# Fitting a nanobody to a PemK family protein

Our target is a bacterial protein of the PemK family, a group known as the toxins of toxin-antitoxin systems. The site we are looking at is a surface of strands and neighboring loops, where hydrophobic side chains lie among serines and positively charged arginines.

Here is the target: MIPLTLSRGDVVLTRFPFTDLMGSSLRPAVVVSQGQVGQDIVLVAVSSVVRGSLVPTDYSIDITHPEFALTGLRVTSVLRMHKLAAVERSVVVRRLGRLGPRLQAEVDRLLCAVLGL

And here is the starting nanobody: QVQLVESGGGLVQAGGSLRLSCAVSGRTSEVNAAGWFRQAPGKEREFVATIIWRDGFALYADSVKGRFTISRDTAKNMVFLQMNSLKIEDTALYYCAVDTKKGYDGLERPSEYDYWGQGTQVTVSS

Every structure I describe, and every gain, loss or tie, is a computational estimate rather than a measurement. Residues are numbered sequentially along each chain, without an antibody numbering scheme.

Let's get our bearings among the binder's three recognition loops. In CDR1, Asn32 hydrogen-bonds to target Arg74. In CDR2, Asp55 forms a salt bridge with target Arg94, while the binder's Phe57 and Leu59 meet largely hydrophobic surface. CDR3 sets Tyr104 and Asp105 against the site. We compare each candidate with the baseline, meaning the best design so far.

## K102M+E108H

With K102M+E108H in CDR3, the binder's hold is predicted to loosen greatly, so we keep the starting design. Binder Lys102 sits near target Arg74, like charge beside like, and binder Glu108 only grazes target Ser25 and Leu26. You might expect methionine to relieve the repulsion, yet the candidate cannot be placed reliably on the target. The old contacts do not explain this, and we cannot separate the two substitutions.

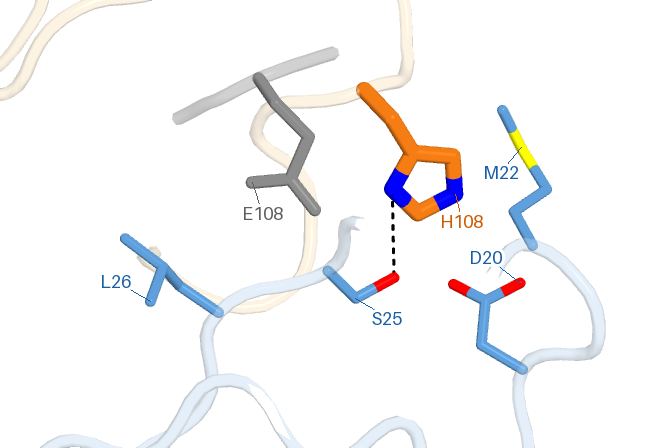
E108H beside target Asp20, Met22, Ser25 and Leu26, with the old side chain in gray, the new one in orange and target residues in blue. Throughout, dashed lines are the polar contacts of just the one model drawn; the description keeps to bonds found in a majority of the models.

## F57Y

Computationally, the candidate carrying F57Y binds comparably to the baseline, which stays as it is. In CDR2, Phe57 rests against target Leu13, Val93 and Arg94. Tyrosine keeps the aromatic ring and adds a hydroxyl, and it touches target Leu26 and Val93. This looks like an even exchange of contacts, with no evident benefit from the hydroxyl.

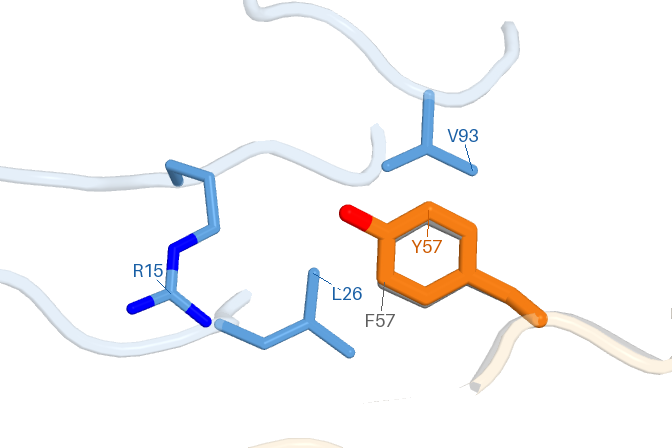
F57Y with target Arg15, Leu26 and Val93, the old binder laid onto the new pose.

## Y104H

After Y104H, the binder is expected to hold on far more loosely than the baseline, and we retain tyrosine. That CDR3 ring lies against target Pro28, Arg74 and Leu96; with histidine, no dependable binding arrangement emerges. Histidine is smaller and more polar, so it plausibly covers this mostly nonpolar patch less well.

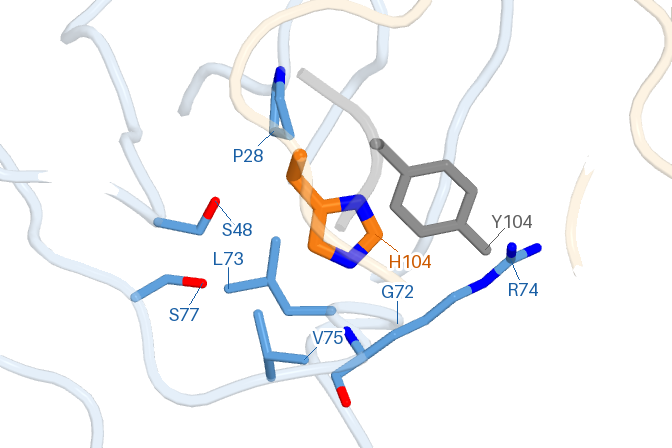
Y104H among target residues including Pro28, Gly72, Leu73 and Arg74.

## L59P+Y104L+D105W

L59P+Y104L+D105W sharply weakens predicted binding and is set aside. In the baseline, binder Leu59 touches target Leu26, and binder Tyr104 covers the patch we just saw. Binder Asp105 lies against target Arg27 and Ser47 and hydrogen-bonds to both the backbone and side chain of target Ser48.

The candidate's placement is too uncertain to give us new contacts. Proline constrains the backbone, leucine removes an aromatic face, and tryptophan puts bulk where a small hydrogen-bond acceptor sits. Any of these could contribute.

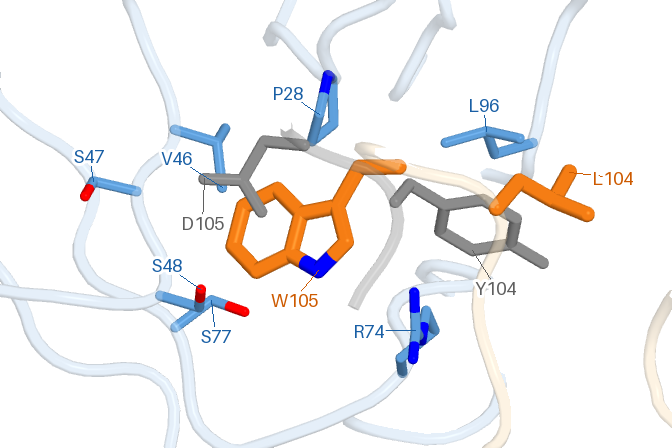
D105W and Y104L near target Pro28, Ser47, Ser48, Arg74 and Leu96.

## D105A

The modelled consequence of D105A is much weaker binding, so aspartate stays. Alanine lacks the carboxylate with which binder Asp105 can engage target Ser48, and the complex no longer takes a convincing shape. Because this substitution comes alone, it suggests that those hydrogen bonds help anchor CDR3.

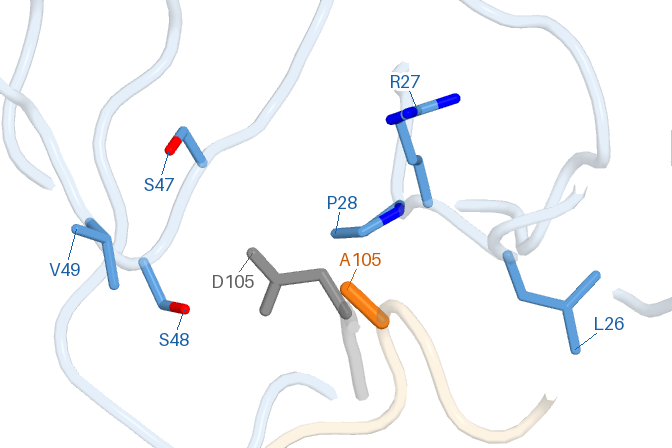
D105A facing target Leu26, Arg27, Pro28, Ser47, Ser48 and Val49.

## Y104W

Of the two, the baseline and the Y104W candidate, the better predicted binder is the candidate, and it becomes our baseline. Where tyrosine meets target Pro28, Arg74 and Leu96, tryptophan meets Leu13, Pro28, Leu73 and Leu96, and hydrogen-bonds to the backbone of target Gly72. Nearby, binder Glu108 now settles against target Leu26 and hydrogen-bonds to its backbone.

The indole probably suits this patch by combining a broad nonpolar face with an NH donor. Remember that histidine also has a ring NH, so size and reach seem to matter too.

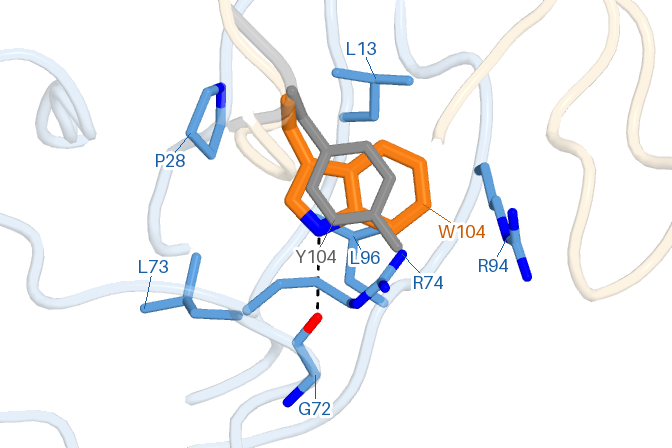
Y104W surrounded by target Leu13, Pro28, Gly72, Leu73, Arg74, Arg94 and Leu96.

## W104Q+E108L

Provided W104Q+E108L is present, we expect the hold to loosen drastically, and the baseline stands. Glutamine can donate a hydrogen bond, but it cannot match the surface that binder Trp104 offers target Leu13, Pro28, Leu73 and Leu96. Leucine at binder position 108 has no polar side chain to offer the backbone of target Leu26. Either loss may matter, although we have no trustworthy new complex to inspect.

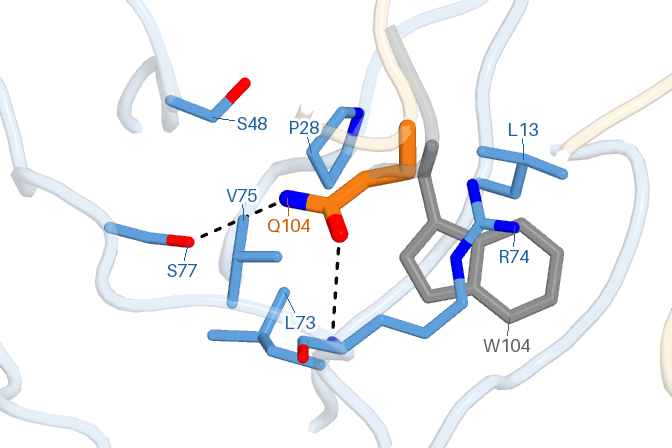
W104Q alongside target Leu13, Pro28, Leu73, Arg74 and Val75.

## G103D+W104F+G106K

In the calculations, G103D+W104F+G106K compares very unfavorably with the baseline and is dropped. Binder Gly103 lightly brushes target Ser48 and Val75, while binder Gly106 makes a backbone-to-backbone hydrogen bond with target Leu26. Between these glycines, phenylalanine would keep an aromatic ring but lose the bond from binder Trp104 to target Gly72. Charged side chains in place of the glycines could also crowd or reshape the loop. With the new geometry unresolved, the cause remains open.

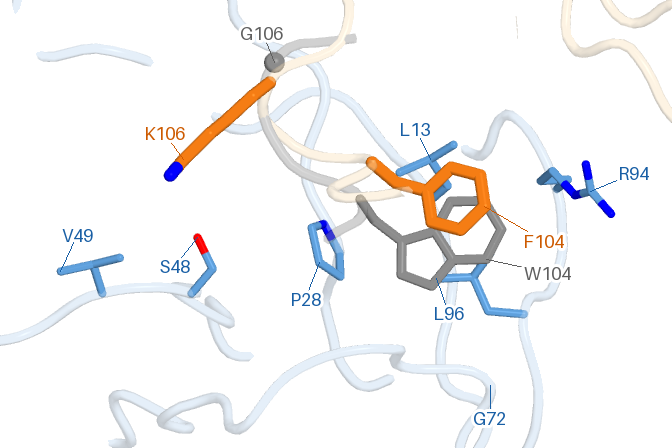
W104F and G106K with target residues including Leu13, Pro28, Ser48 and Gly72.

## R54Y

After R54Y, the modelled binder holds on more tightly than the baseline does, and we carry the substitution forward. In CDR2, Arg54 places a positive charge near target Arg74. Tyrosine instead rests against that arginine. The likely benefit is twofold: a repulsion disappears, and the target's arginine gains an aromatic surface to lie along.

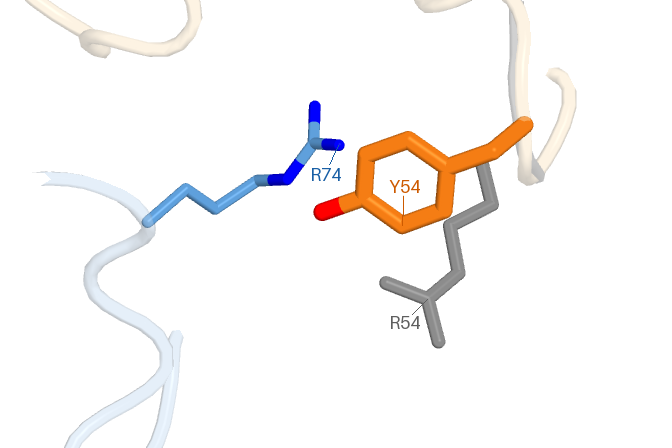
R54Y next to target Arg74.

## K102P+W104D

K102P+W104D severely weakens computed binding, and neither substitution is kept. In this baseline, binder Lys102 touches target Arg74 despite their like charges, and binder Trp104 reaches target Arg94 as well as its hydrophobic patch. The candidate finds no well-defined position. Aspartate would bring a charge to that nonpolar surface, and proline could distort CDR3, but we cannot apportion the loss.

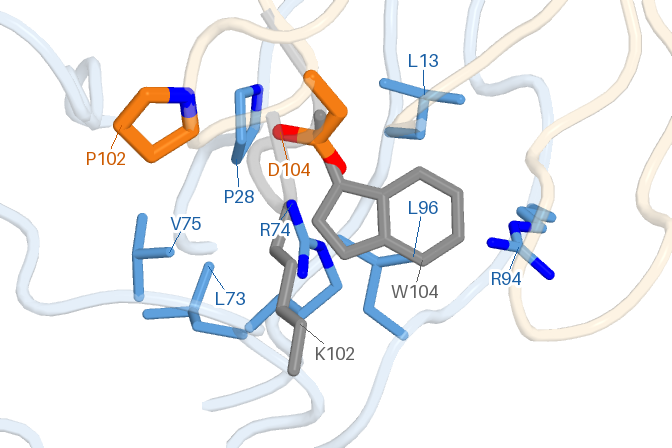
W104D and K102P near target Leu13, Pro28, Arg74, Arg94 and Leu96.

## F57W+L59F+E108D

The predicted consequence of F57W+L59F+E108D is strengthened binding, and all three enter the baseline. Binder Phe57, at this stage, touches target Val93 and Arg94; tryptophan adds target Leu13. Binder Leu59 only skims target Leu26 and Val93, whereas phenylalanine sits against both and reaches target Arg15.

In CDR3, the shorter Asp108 preserves the contact and backbone hydrogen bond with target Leu26, and both it and binder Arg109 now meet target Ser25. Fuller coverage of the strands is a reasonable explanation, though no single substitution can take the credit.

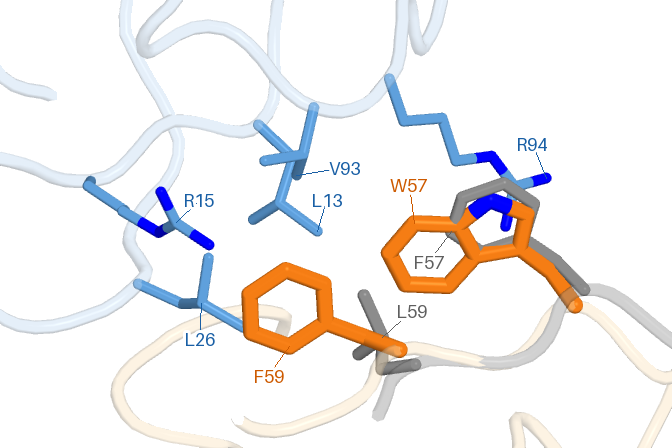
F57W and L59F opposite target Leu13, Arg15, Leu26, Val93 and Arg94.

## D99K+G103Y

Between the baseline and D99K+G103Y, the prediction favors the candidate, so we adopt both CDR3 substitutions. Binder position 99 makes no consistent target contact as either aspartate or lysine. At position 103, tyrosine turns glycine's glancing approach into packing against target Ser48 and Val49.

Binder Asp105 also gains packing with those two residues, while binder Phe59 loses target Arg15 and binder Trp104 loses target Leu73. The tyrosine is the visible explanation, but the charge reversal could act indirectly on the loop.

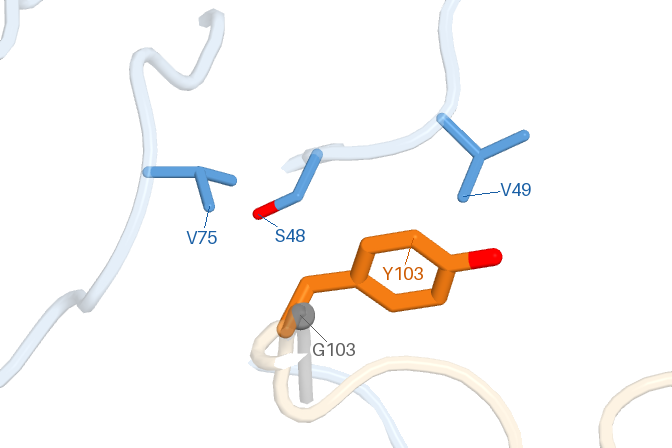
G103Y beside target Ser48, Val49 and Val75.

## D105N+G106V+D108E

With D105N+G106V+D108E in place, the computed hold loosens greatly, leaving our baseline unchanged. All three binder positions make hydrogen bonds: Asp105 to target Ser48, and Gly106 and Asp108 to the backbone of target Leu26. No reliable structure tells us what replaces them.

Glutamate at 108 serves in earlier baselines, so suspicion leans toward the other two substitutions. Asparagine removes a charged acceptor, and branched valine may obstruct the close approach of the backbones.

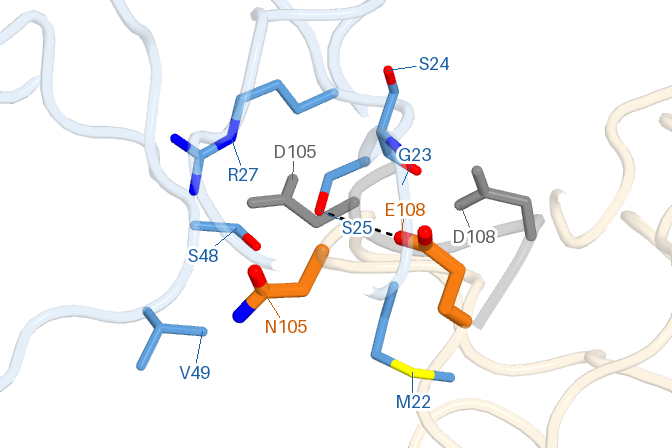
D105N and D108E with target residues including Ser24, Ser25, Arg27, Ser48 and Val49.

## D108F

Computationally, D108F binds far less favorably than the baseline, and we keep aspartate. Binder Asp108 touches target Leu26 and hydrogen-bonds to its backbone, whereas the phenylalanine candidate has no credible docked arrangement. A neighboring leucine might seem to invite a hydrophobic partner. Here, though, the position appears to need an acceptor for the backbone, and it may also lack room for a ring.

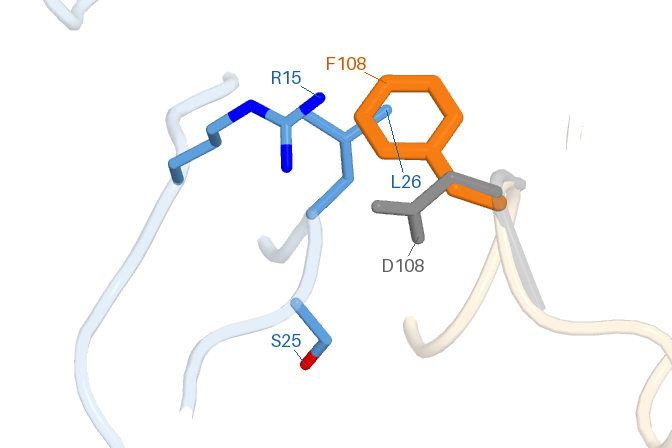
D108F near target Arg15, Ser25 and Leu26, the candidate laid onto the earlier design's pose.

## K102L+W104G

After K102L+W104G, the binder is predicted to grip much more loosely, so the baseline remains. Leucine would remove the like charge that binder Lys102 holds against target Arg74. Glycine, however, deletes the whole indole that spans target Leu13, Pro28, Arg74, Arg94 and Leu96 and bonds to Gly72. That seems the likelier cause, although the substitutions come together and the new binding mode is uncertain.

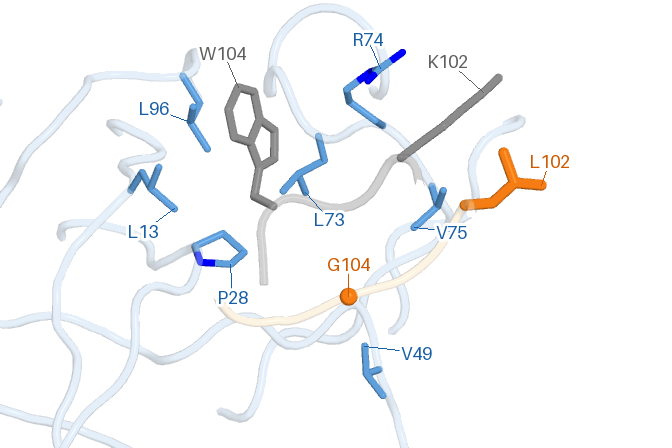
W104G and K102L near target Leu13, Pro28, Arg74 and Leu96, the candidate laid onto the earlier design's pose.

## D105Y+D108F

D105Y+D108F greatly weakens modelled binding and is not carried forward. The two binder aspartates, which hydrogen-bond to target Ser48 and the Leu26 backbone respectively, give way to bulky rings, and no clear complex results. D108F already produces a large loss alone, so we learn little about tyrosine at 105 by itself.

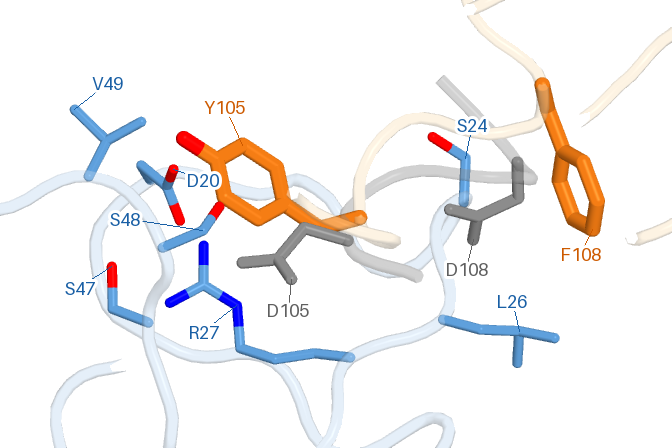
D105Y and D108F among target Leu26, Arg27, Ser47, Ser48 and Val49.

## R54Y+F57W+L59F+D99K+G103Y+Y104W+E108D

These accumulated substitutions give us the best design overall. It is predicted to bind far better than the start, and its interface is modelled with confidence.

Here is its sequence: QVQLVESGGGLVQAGGSLRLSCAVSGRTSEVNAAGWFRQAPGKEREFVATIIWYDGWAFYADSVKGRFTISRDTAKNMVFLQMNSLKIEDTALYYCAVKTKKYWDGLDRPSEYDYWGQGTQVTVSS

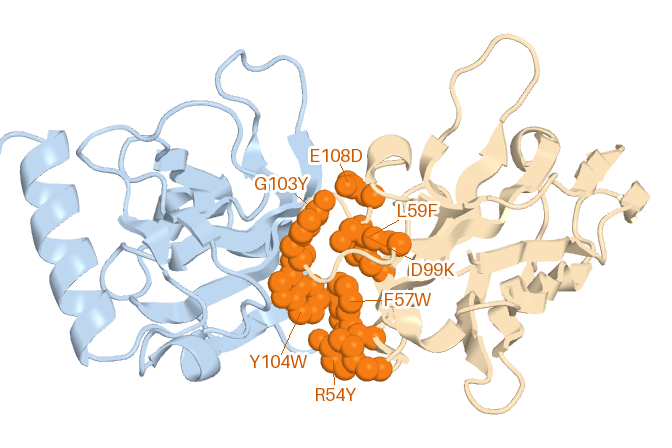
The whole final complex, with the target in pale blue, the binder in pale orange and side chains that differ from the start as orange spheres.

So what does this target want? In the binder's CDR3, the predictions favor tryptophan at 104, covering target Leu13, Pro28 and Leu96 while bonding to the Gly72 backbone. They favor aspartate at binder 105 for target Ser48, and an acidic side chain at binder 108 for the backbone of target Leu26. The favored loop also has Gly106 against that backbone and Tyr103 against target Ser48 and Val49, though neither position is tested alone.

In CDR2, the predictions favor tyrosine over arginine at 54, facing target Arg74. Large aromatics at binder 57 and 59 appear to suit the strands around target Val93, on the evidence of a combined change. Binder Asn32 and Asp55, never varied, supply polar partners for target Arg74 and Arg94.

The same predictions advise against shrinking the binder's side chain at 104, removing its carboxylates at 105 or 108 and, more tentatively, replacing its Gly106 or Lys102. What they favor is broad aromatic coverage of the nonpolar patches, with compact hydrogen-bonding partners where the target offers its backbone.